# Substitutions in an antibody Fv against a Slashvirus phage protein

The target, a Slashvirus phage protein or one domain of it: MRMINMKTIIDTIKEETKTFIAVNGHKPDTVALGAIQRQAIKEYLKTCTFTSDKMLESNVICGLKIVEAITPDQVSVYKELW

The starting Fv, numbered sequentially along each chain: VH: EVKLHQSGAELVNPGASVKISCKAPGYTFTSYYMEWVKQRPGHGLEWIGEIEFKNGETNYNEKFKDKATFTADTSSNTAYMQLSSLTSDDSAVYYCAKSPEAYWGQGTTVTVSS VL: DIELTQSPSSMYASLGERVTITCKASQDVYNFLNWFQQKPGKSPKTLIYHARLLEDGVPSRFSGSGSGQDYSLIISSLEFEDMGIYYCLQPFDGPATFGGGTKLELK

Backbone model:
Amino acid sequence: MRMINMKTIIDTIKEETKTFIAVNGHKPDTVALGAIQRQAIKEYLKTCTFTSDKMLESNVICGLKIVEAITPDQVSVYKELW
Amino acid sequence: EVKLHQSGAELVNPGASVKISCKAPGYTFTSYYMEWVKQRPGHGLEWIGEIEFKNGETNYNEKFKDKATFTADTSSNTAYMQLSSLTSDDSAVYYCAKSPEAYWGQGTTVTVSS
Amino acid sequence: DIELTQSPSSMYASLGERVTITCKASQDVYNFLNWFQQKPGKSPKTLIYHARLLEDGVPSRFSGSGSGQDYSLIISSLEFEDMGIYYCLQPFDGPATFGGGTKLELK
Repeated sequence: MRMINMKTIIDTIKEETKTFIAVNGHKPDTVALGAIQRQAIKEYLKTCTFTSDKMLESNVICGLKIVEAITPDQVSVYKELW
Repeated sequence: EVKLHQSGAELVNPGASVKISCKAPGYTFTSYYMEWVKQRPGHGLEWIGEIEFKNGETNYNEKFKDKATFTADTSSNTAYMQLSSLTSDDSAVYYCAKSPEAYWGQGTTVTVSS
Repeated sequence: DIELTQSPSSMYASLGERVTITCKASQDVYNFLNWFQQKPGKSPKTLIYHARLLEDGVPSRFSGSGSGQDYSLIISSLEFEDMGIYYCLQPFDGPATFGGGTKLELK
């Protein structure tokens, strides 16, 4: 729990992706992010080297489509479309 | 029009220092980073490091930490890179680039004489 | 540091030809991979962010693909104005690093 709070939002998405692949045998394509985590993405992108306005406006991160989650601190990866 | 303007070409002696300026547009509402990049024939592009303009915090590529020093003047929207103890390996074109907008300066050629 | 290996280092291609330039990262960069074009005597120009996102004003003949460690820049039909050097960059982890460049020349 405390270690998760010390990680960047990007590290969290990386770990969730690895877990998803290990469990399901294929890559996710979508990440559900709560409001806290969506704000953390915005702050990260402001500090990312060679960022552009297009990247800040995109609905994609770490190769995943971003969707809104109800739970404010949620980070959940999955694959849409069966 | 948003352009970065860098100071002019420098011809300098070995062992000397040079200070390159990079002026952003005179009107900026948001915090941003100034990136510095070195380009030599045969070496491609190398990231030197960055400075966060608003707070002066720096992040150097370890390779350049003893070579380059970044400063910024928020009142003039100008970032600076000082290169010290110049050698022939420091002869290059140096670029600044602004993040997040990803605009590049025109480049500053530094030539270290033999 | 993450190393980026571009292939080929140089190439000749004809007008209208499909051109593919590759960039291999030493570790997964999670689509944090940018492409730049540098024309002779000019500063670099950003083409693509996050592996596939095209910067405004870049012709639609440019596209990016890939994931993990393996990425490509594709020019669907080469134009005269596309000559220059193409670089990949990872801003993901450690110091930002560039690929060695791919020089693209017309036959």

All structures and outcomes here were computed, so they are predictions rather than measurements.

## Heavy Y33H + light F32L

This design was less likely to bind than the starting Fv, by the model, and had no reliable pose. Heavy Tyr33 had rested against target Thr47, and light Phe32 against target Tyr44, Cys48, Met55, Ile61 and Cys62. Leucine may have been too small for that hydrophobic patch.

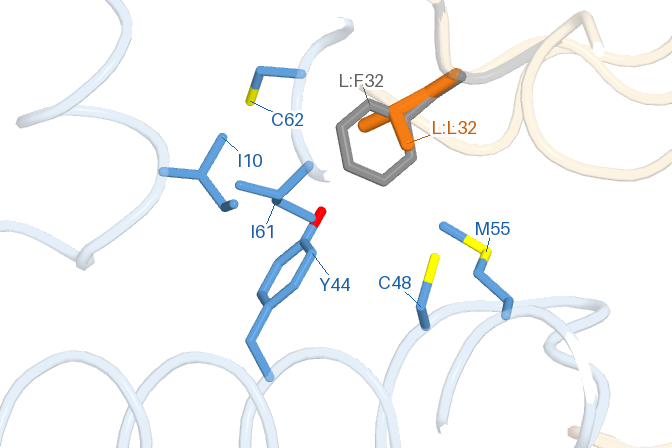
Light F32L overlaid on the earlier pose near target Tyr44, Met55 and Ile61, with the old side chain gray, the new orange and the target blue. Each close-up shows one of several predicted models, with close polar atoms joined by dashes; some don't hold up in repeat predictions, and the text doesn't count them.

## Light D56E + P91K

The pair was predicted to be deleterious. Light Asp56 had formed a salt bridge with target Lys54, while light Pro91 lay against target Cys48 and Thr49. No dependable complex emerged, but since glutamate preserved the charge, lysine at an uncharged site seemed the likelier problem.

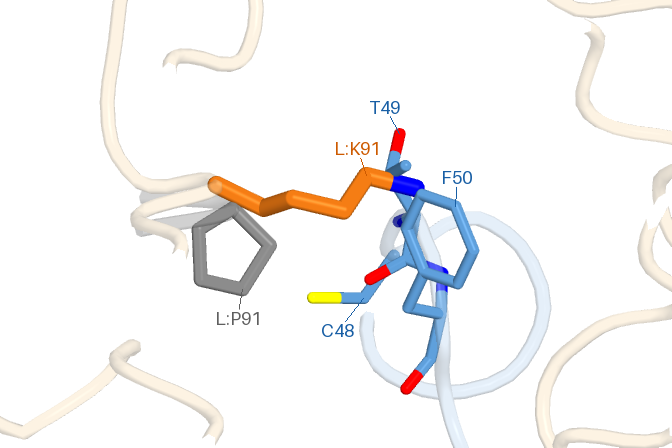
Light P91K overlaid on the earlier pose beside target Cys48, Thr49 and Phe50.

## Light L53P + P91A

These substitutions were expected to hurt, and the pose became uncertain. Light Leu53 had only grazed target Lys54 and Ser58, but proline could have distorted CDR-L2. Alanine at light 91 offered less surface to target Cys48 and Thr49.

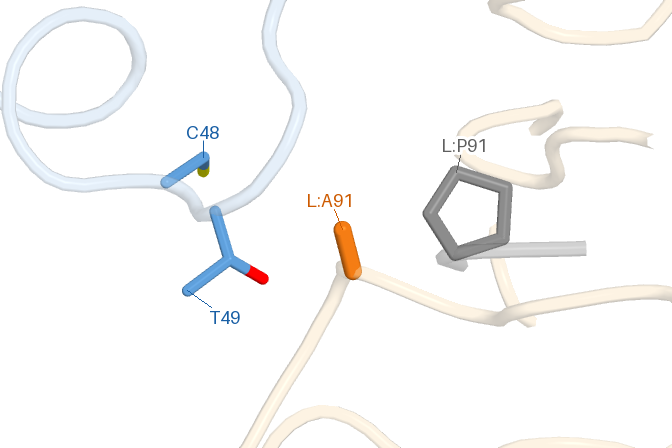
Light P91A with target Cys48 and Thr49.

## Heavy S31D + light N31Q + light P91F

Weaker binding was predicted, with no convincing placement. Heavy Ser31 had lacked a stable contact, and light Asn31 had touched target Gly63. Phenylalanine at light 91 may have crowded target Cys48 and Thr49, although the three effects were inseparable.

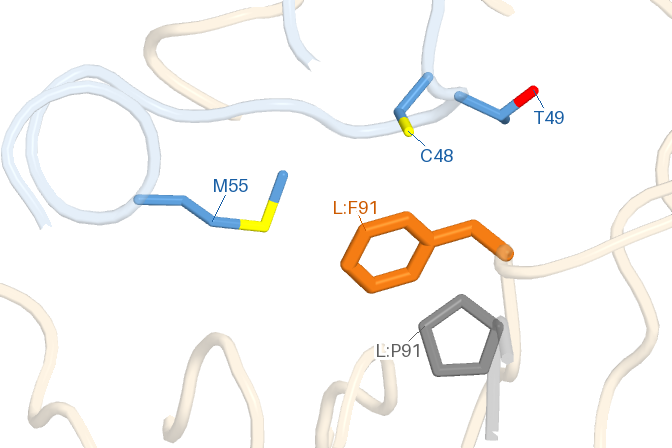
Light P91F with target Cys48, Thr49 and Met55.

## Heavy Y33W + light P91K

The model rated this combination as damaging and left its pose unresolved. It put a larger ring where heavy Tyr33 had met target Thr47 and again brought a charge to light 91, near target Thr49. Either could have been at fault.

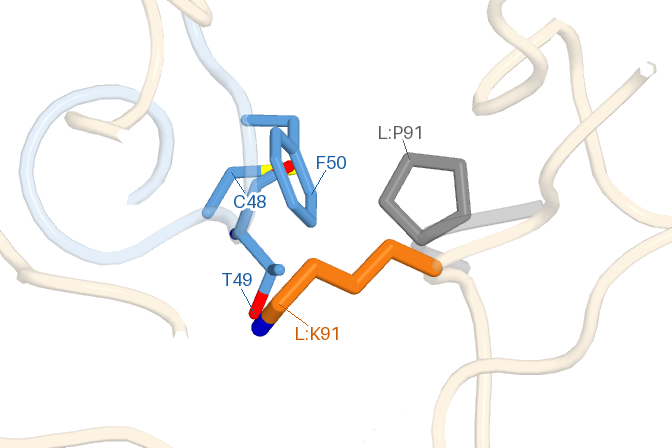
Light P91K superimposed on the earlier pose near target Cys48, Thr49 and Phe50.

## Heavy A97I + light H50I + light L54Q

This design was predicted to bind more weakly and could not be placed reliably. Light His50 had contacted target Met55 and hydrogen-bonded to the backbone of target Cys62 and Gly63, bonds an isoleucine side chain cannot make. Heavy Ala97 had merely brushed target Phe50, and light Leu54 had bonded to target Lys54 through its backbone.

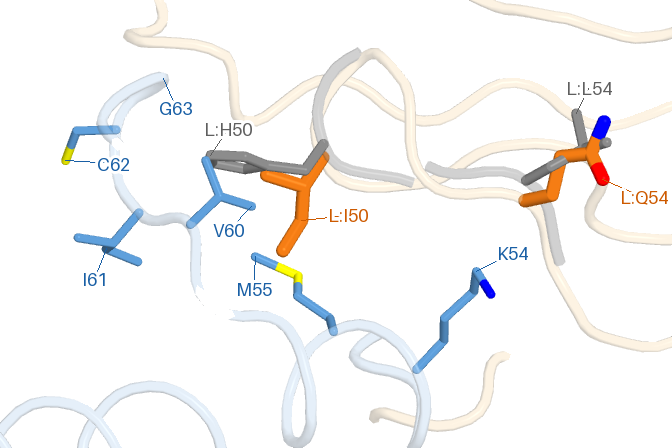
Light H50I and L54Q overlaid on the earlier pose near target Lys54, Met55, Cys62 and Gly63.

## Light Y30F + L54K + P91N

Together these were predicted to be beneficial, and the design became the current lead. In CDR-L3, light Asn91 stayed against target Thr49 and hydrogen-bonded to its backbone, which proline's side chain could not do. Light Phe30 retained the contacts with target Lys14 and Cys62, whereas light 54 lost its backbone bond. Heavy Glu35 replaced heavy Ser99 in bonding to the backbone of target Phe50. The small amide at light 91 was a plausible contributor, but was not tested alone.

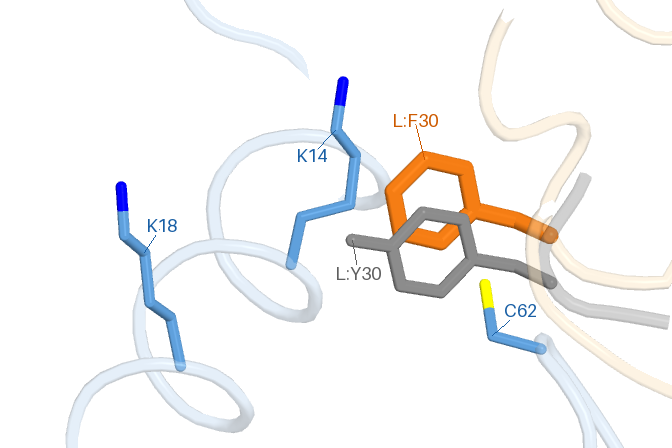
Light Y30F with target Lys14, Lys18 and Cys62.

## Heavy P100F + light F30G + light A96V

Against the current lead, this set was predicted to be strongly deleterious. Glycine removed the light Phe30 ring from target Lys14 and Cys62. Bulkier residues replaced heavy Pro100, beside target Thr51 to Asp53, and light Ala96, beside target Thr49. With no trustworthy pose, both lost packing and crowding remained possible.

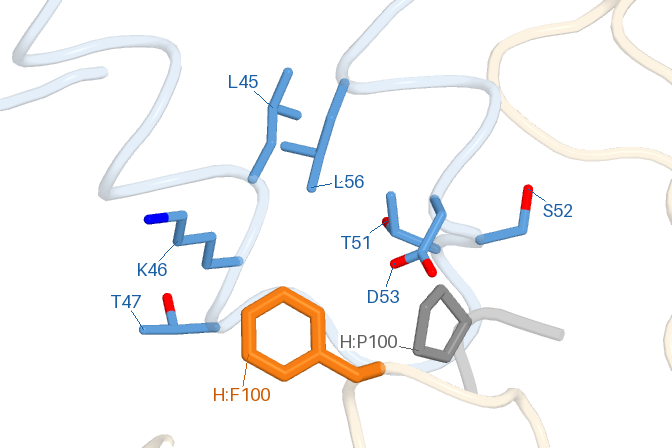
Heavy P100F with target Thr51, Ser52, Asp53 and Leu56.

## Light N91R + G94S

Binding was much less likely, by the model, which settled on no clear pose. Light Gly94 had made no lasting contact. Arginine was probably too long to reproduce the bond from light Asn91 to target Thr49, echoing the earlier lysine designs.

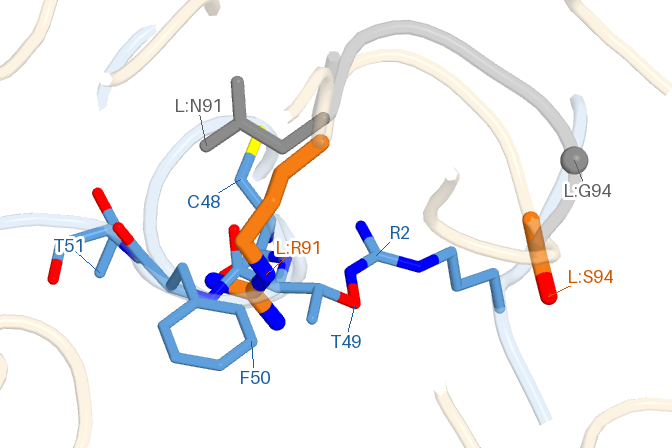
Light N91R and G94S overlaid on the earlier pose near target Cys48, Thr49 and Phe50.

## Light N31V + L53P

The two were expected to hurt badly, and the pose was doubtful. Light Asn31 had lain against target Cys62, while light Leu53 scarcely reached target Met55 and Ser58. Branched valine or rigid proline may have disturbed loop shape.

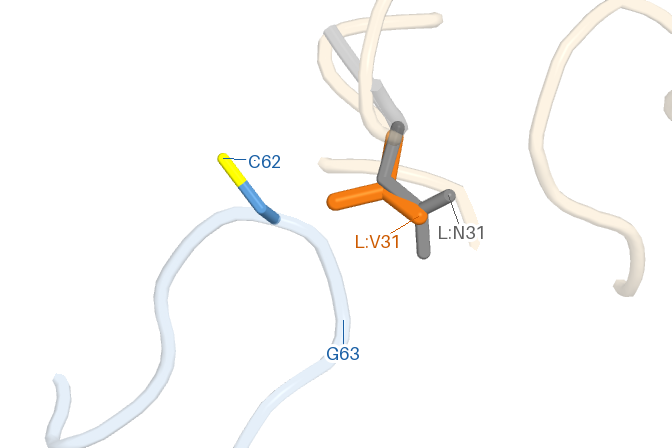
Light N31V overlaid on the earlier pose beside target Cys62 and Gly63.

## Light L53N + G94K

The prediction was for weaker binding, without a secure pose. Light Leu53 had been marginal to the interface and light Gly94 had no persistent partner, so the contacts did not explain the result.

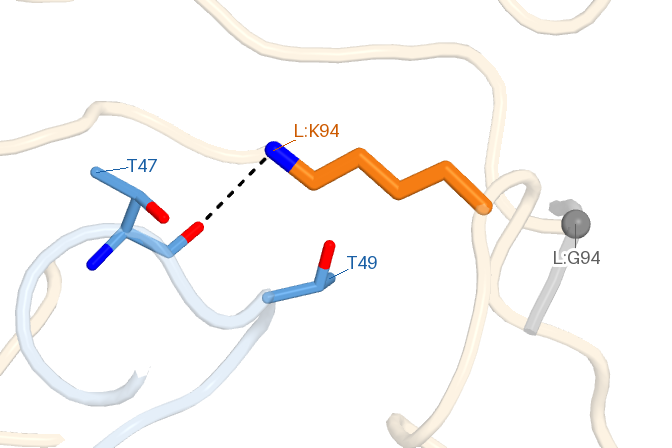
Light G94K with target Thr47 and Thr49.

## Light F92W + D93S

This CDR-L3 pair was predicted to be very damaging and gave no credible complex. Light Phe92 had touched target Ile10 and bonded through its backbone to target Tyr44, while light Asp93 had no consistent contact. Tryptophan may have been too bulky there.

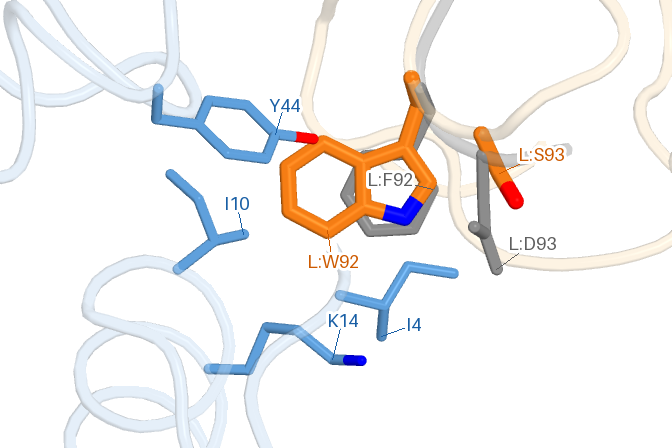
Light F92W and D93S overlaid on the earlier pose near target Ile10, Lys14 and Tyr44.

## Heavy S99T + light P95S

Much tighter binding was predicted, making this the current lead. Heavy Ser99 had hydrogen-bonded to the backbone of target Thr51; threonine, with its extra methyl, instead packed against target Phe50 and Thr51. Light 95, previously without a steady partner, gained a backbone bond to target Thr49. Heavy Tyr32 also reached target Lys46, Thr51 and Leu56, and heavy Glu101 no longer sat close to the like charge of target Asp53. Either substitution, or both, could have improved the fit.

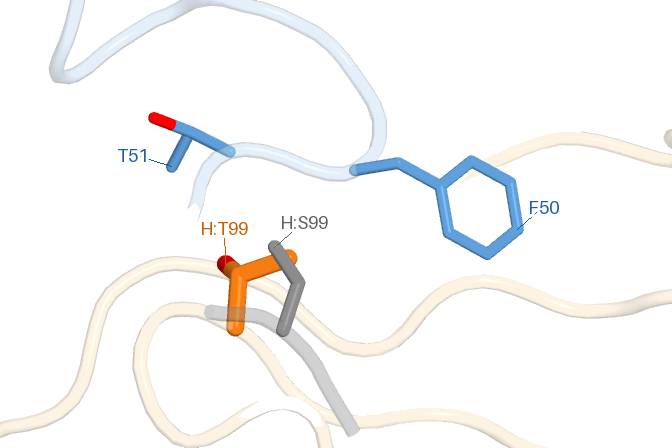
Heavy S99T with target Phe50 and Thr51.

## Light N31E + F32L

The model made this design far less likely to bind. Light Phe32 had spanned target Ile10, Tyr44, Leu45, Cys48, Met55 and Ile61, but leucine reached only Tyr44. Light Glu31 drew back from target Cys62 and Gly63, and light His50 lost its bond to target Cys62. Both designs containing F32L thus suggested that this patch needed the larger ring.

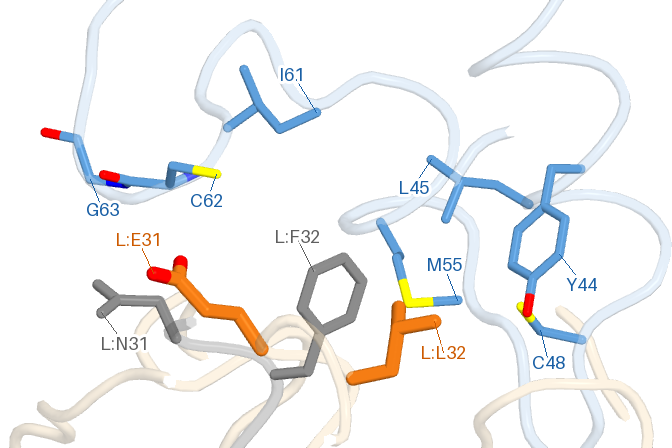
Light F32L and N31E with target Tyr44, Met55, Ile61, Cys62 and Gly63.

## Heavy P100T + light F30M

The change was predicted to be neutral, so the current lead stayed. Heavy Thr100 kept the backbone bond to target Asp53 but gave up proline's packing on target Ser52, Asp53 and Leu56. Light Met30 held target Lys14 and Cys62 and added Ile10. Heavy Tyr32 lost its contacts while light Glu55 gained a bond to target Ser52, so gains and losses may have cancelled.

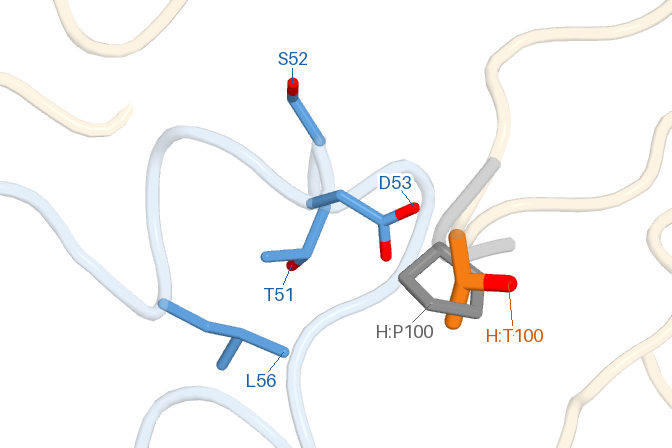
Heavy P100T with target Thr51, Ser52, Asp53 and Leu56.

## Heavy Y33D + light L89V

These were expected to hurt. Heavy Tyr33 had hydrogen-bonded to target Arg2 and leaned on it and target Thr47; the shorter aspartate hardly reached target Lys46 and Thr47. Heavy Tyr32 also disengaged. Light Val89 still touched target Phe50, which pointed to the lost ring as the likelier cause.

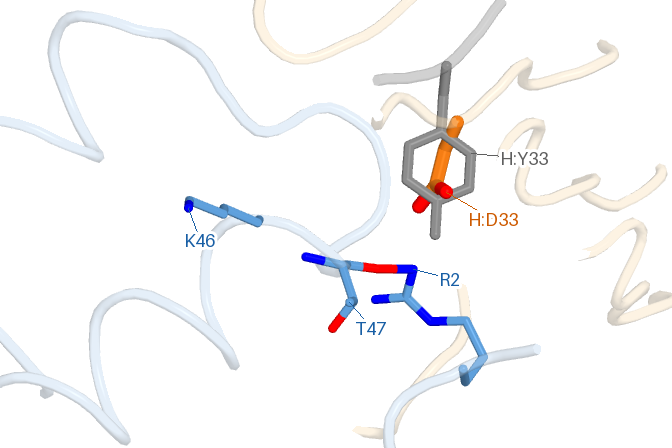
Heavy Y33D with target Arg2, Lys46 and Thr47.

## Heavy E101G + light F92L

This pair was predicted to be advantageous and became the current lead. Heavy Glu101 had just skimmed target Asp53; glycine removed that charge and made a backbone-to-backbone bond with target Thr51. Light 92 moved from target Ile10 to Lys14. Heavy Thr99 gained a bond to the backbone of target Phe50, although heavy Tyr32 lost its contacts. Glycine may have let CDR-H3 settle closer, but its effect was not isolated.

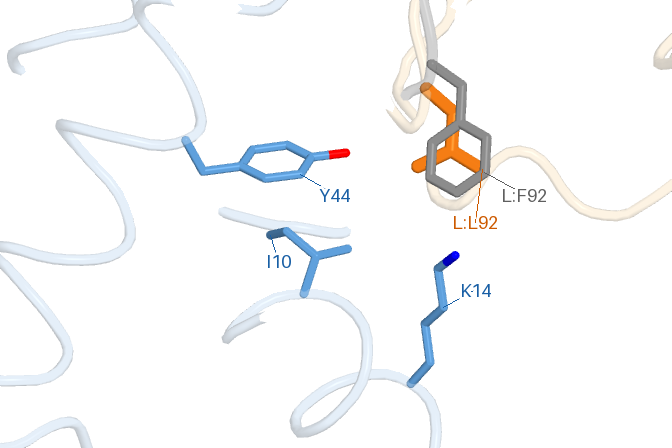
Light F92L with target Ile10, Lys14 and Tyr44.

## Heavy P100E + G101Y

The design was predicted to bind more weakly than the current lead. Heavy Glu100 traded proline's contact with target Leu56 for a backbone bond to target Asp53, bringing two acidic residues together. Heavy Tyr101 lay against target Asp53, without glycine's bond to target Thr51. The bonds from heavy Thr99 and Tyr103 also disappeared, suggesting that charge or bulk had displaced CDR-H3.

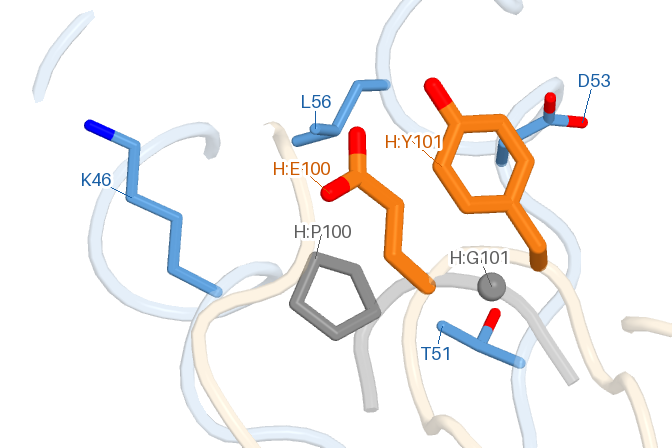
Heavy P100E and G101Y with target Lys46, Thr51, Asp53 and Leu56.

## The final design and the target's preferences

The best design carried heavy S99T + E101G and light Y30F + L54K + P91N + F92L + P95S. It had a confidently modelled interface and was far more likely to bind than the starting Fv, by the model.

Its sequence: VH: EVKLHQSGAELVNPGASVKISCKAPGYTFTSYYMEWVKQRPGHGLEWIGEIEFKNGETNYNEKFKDKATFTADTSSNTAYMQLSSLTSDDSAVYYCAKTPGAYWGQGTTVTVSS VL: DIELTQSPSSMYASLGERVTITCKASQDVFNFLNWFQQKPGKSPKTLIYHARLKEDGVPSRFSGSGSGQDYSLIISSLEFEDMGIYYCLQNLDGSATFGGGTKLELK

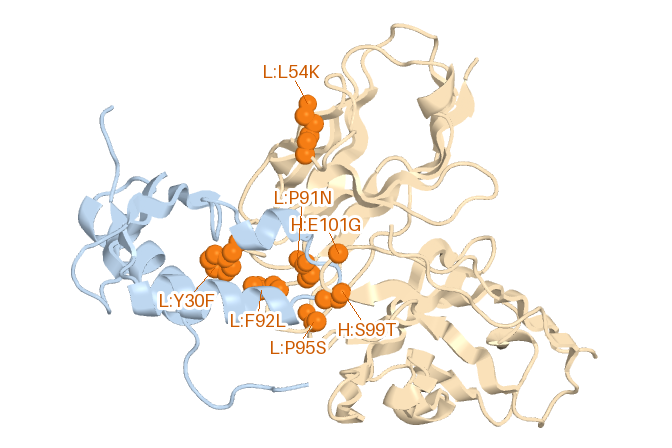
The final complex, with the target pale blue, the Fv pale orange and substituted side chains as orange spheres.

The predictions favored enclosing the target loop at Thr49 and Phe50 between both chains. Target Phe50 sat among largely hydrophobic residues, including heavy Val37 and Trp104 and light Phe36, Leu89 and Phe98. Compact light Asn91, heavy Thr99 and heavy Gly101 bonded to the loop's backbone, while heavy Glu50 bonded to target Thr49.

Around this core, the model favored phenylalanine at light 32 for the patch around target Tyr44, tyrosine at heavy 33 beside target Thr47, and histidine at light 50 for the backbone of target Cys62 and Gly63. Phenylalanine or methionine suited light 30. Light Asp56 and Asp93 paired with target Lys54 and Lys14, respectively.

Since substitutions were always combined, the cautions remained inferences. The predictions argued against long basic or bulky residues at light 91, smaller side chains at light 32 or heavy 33, proline at light 53, and acidic or bulky residues at heavy 100 and 101 near target Asp53.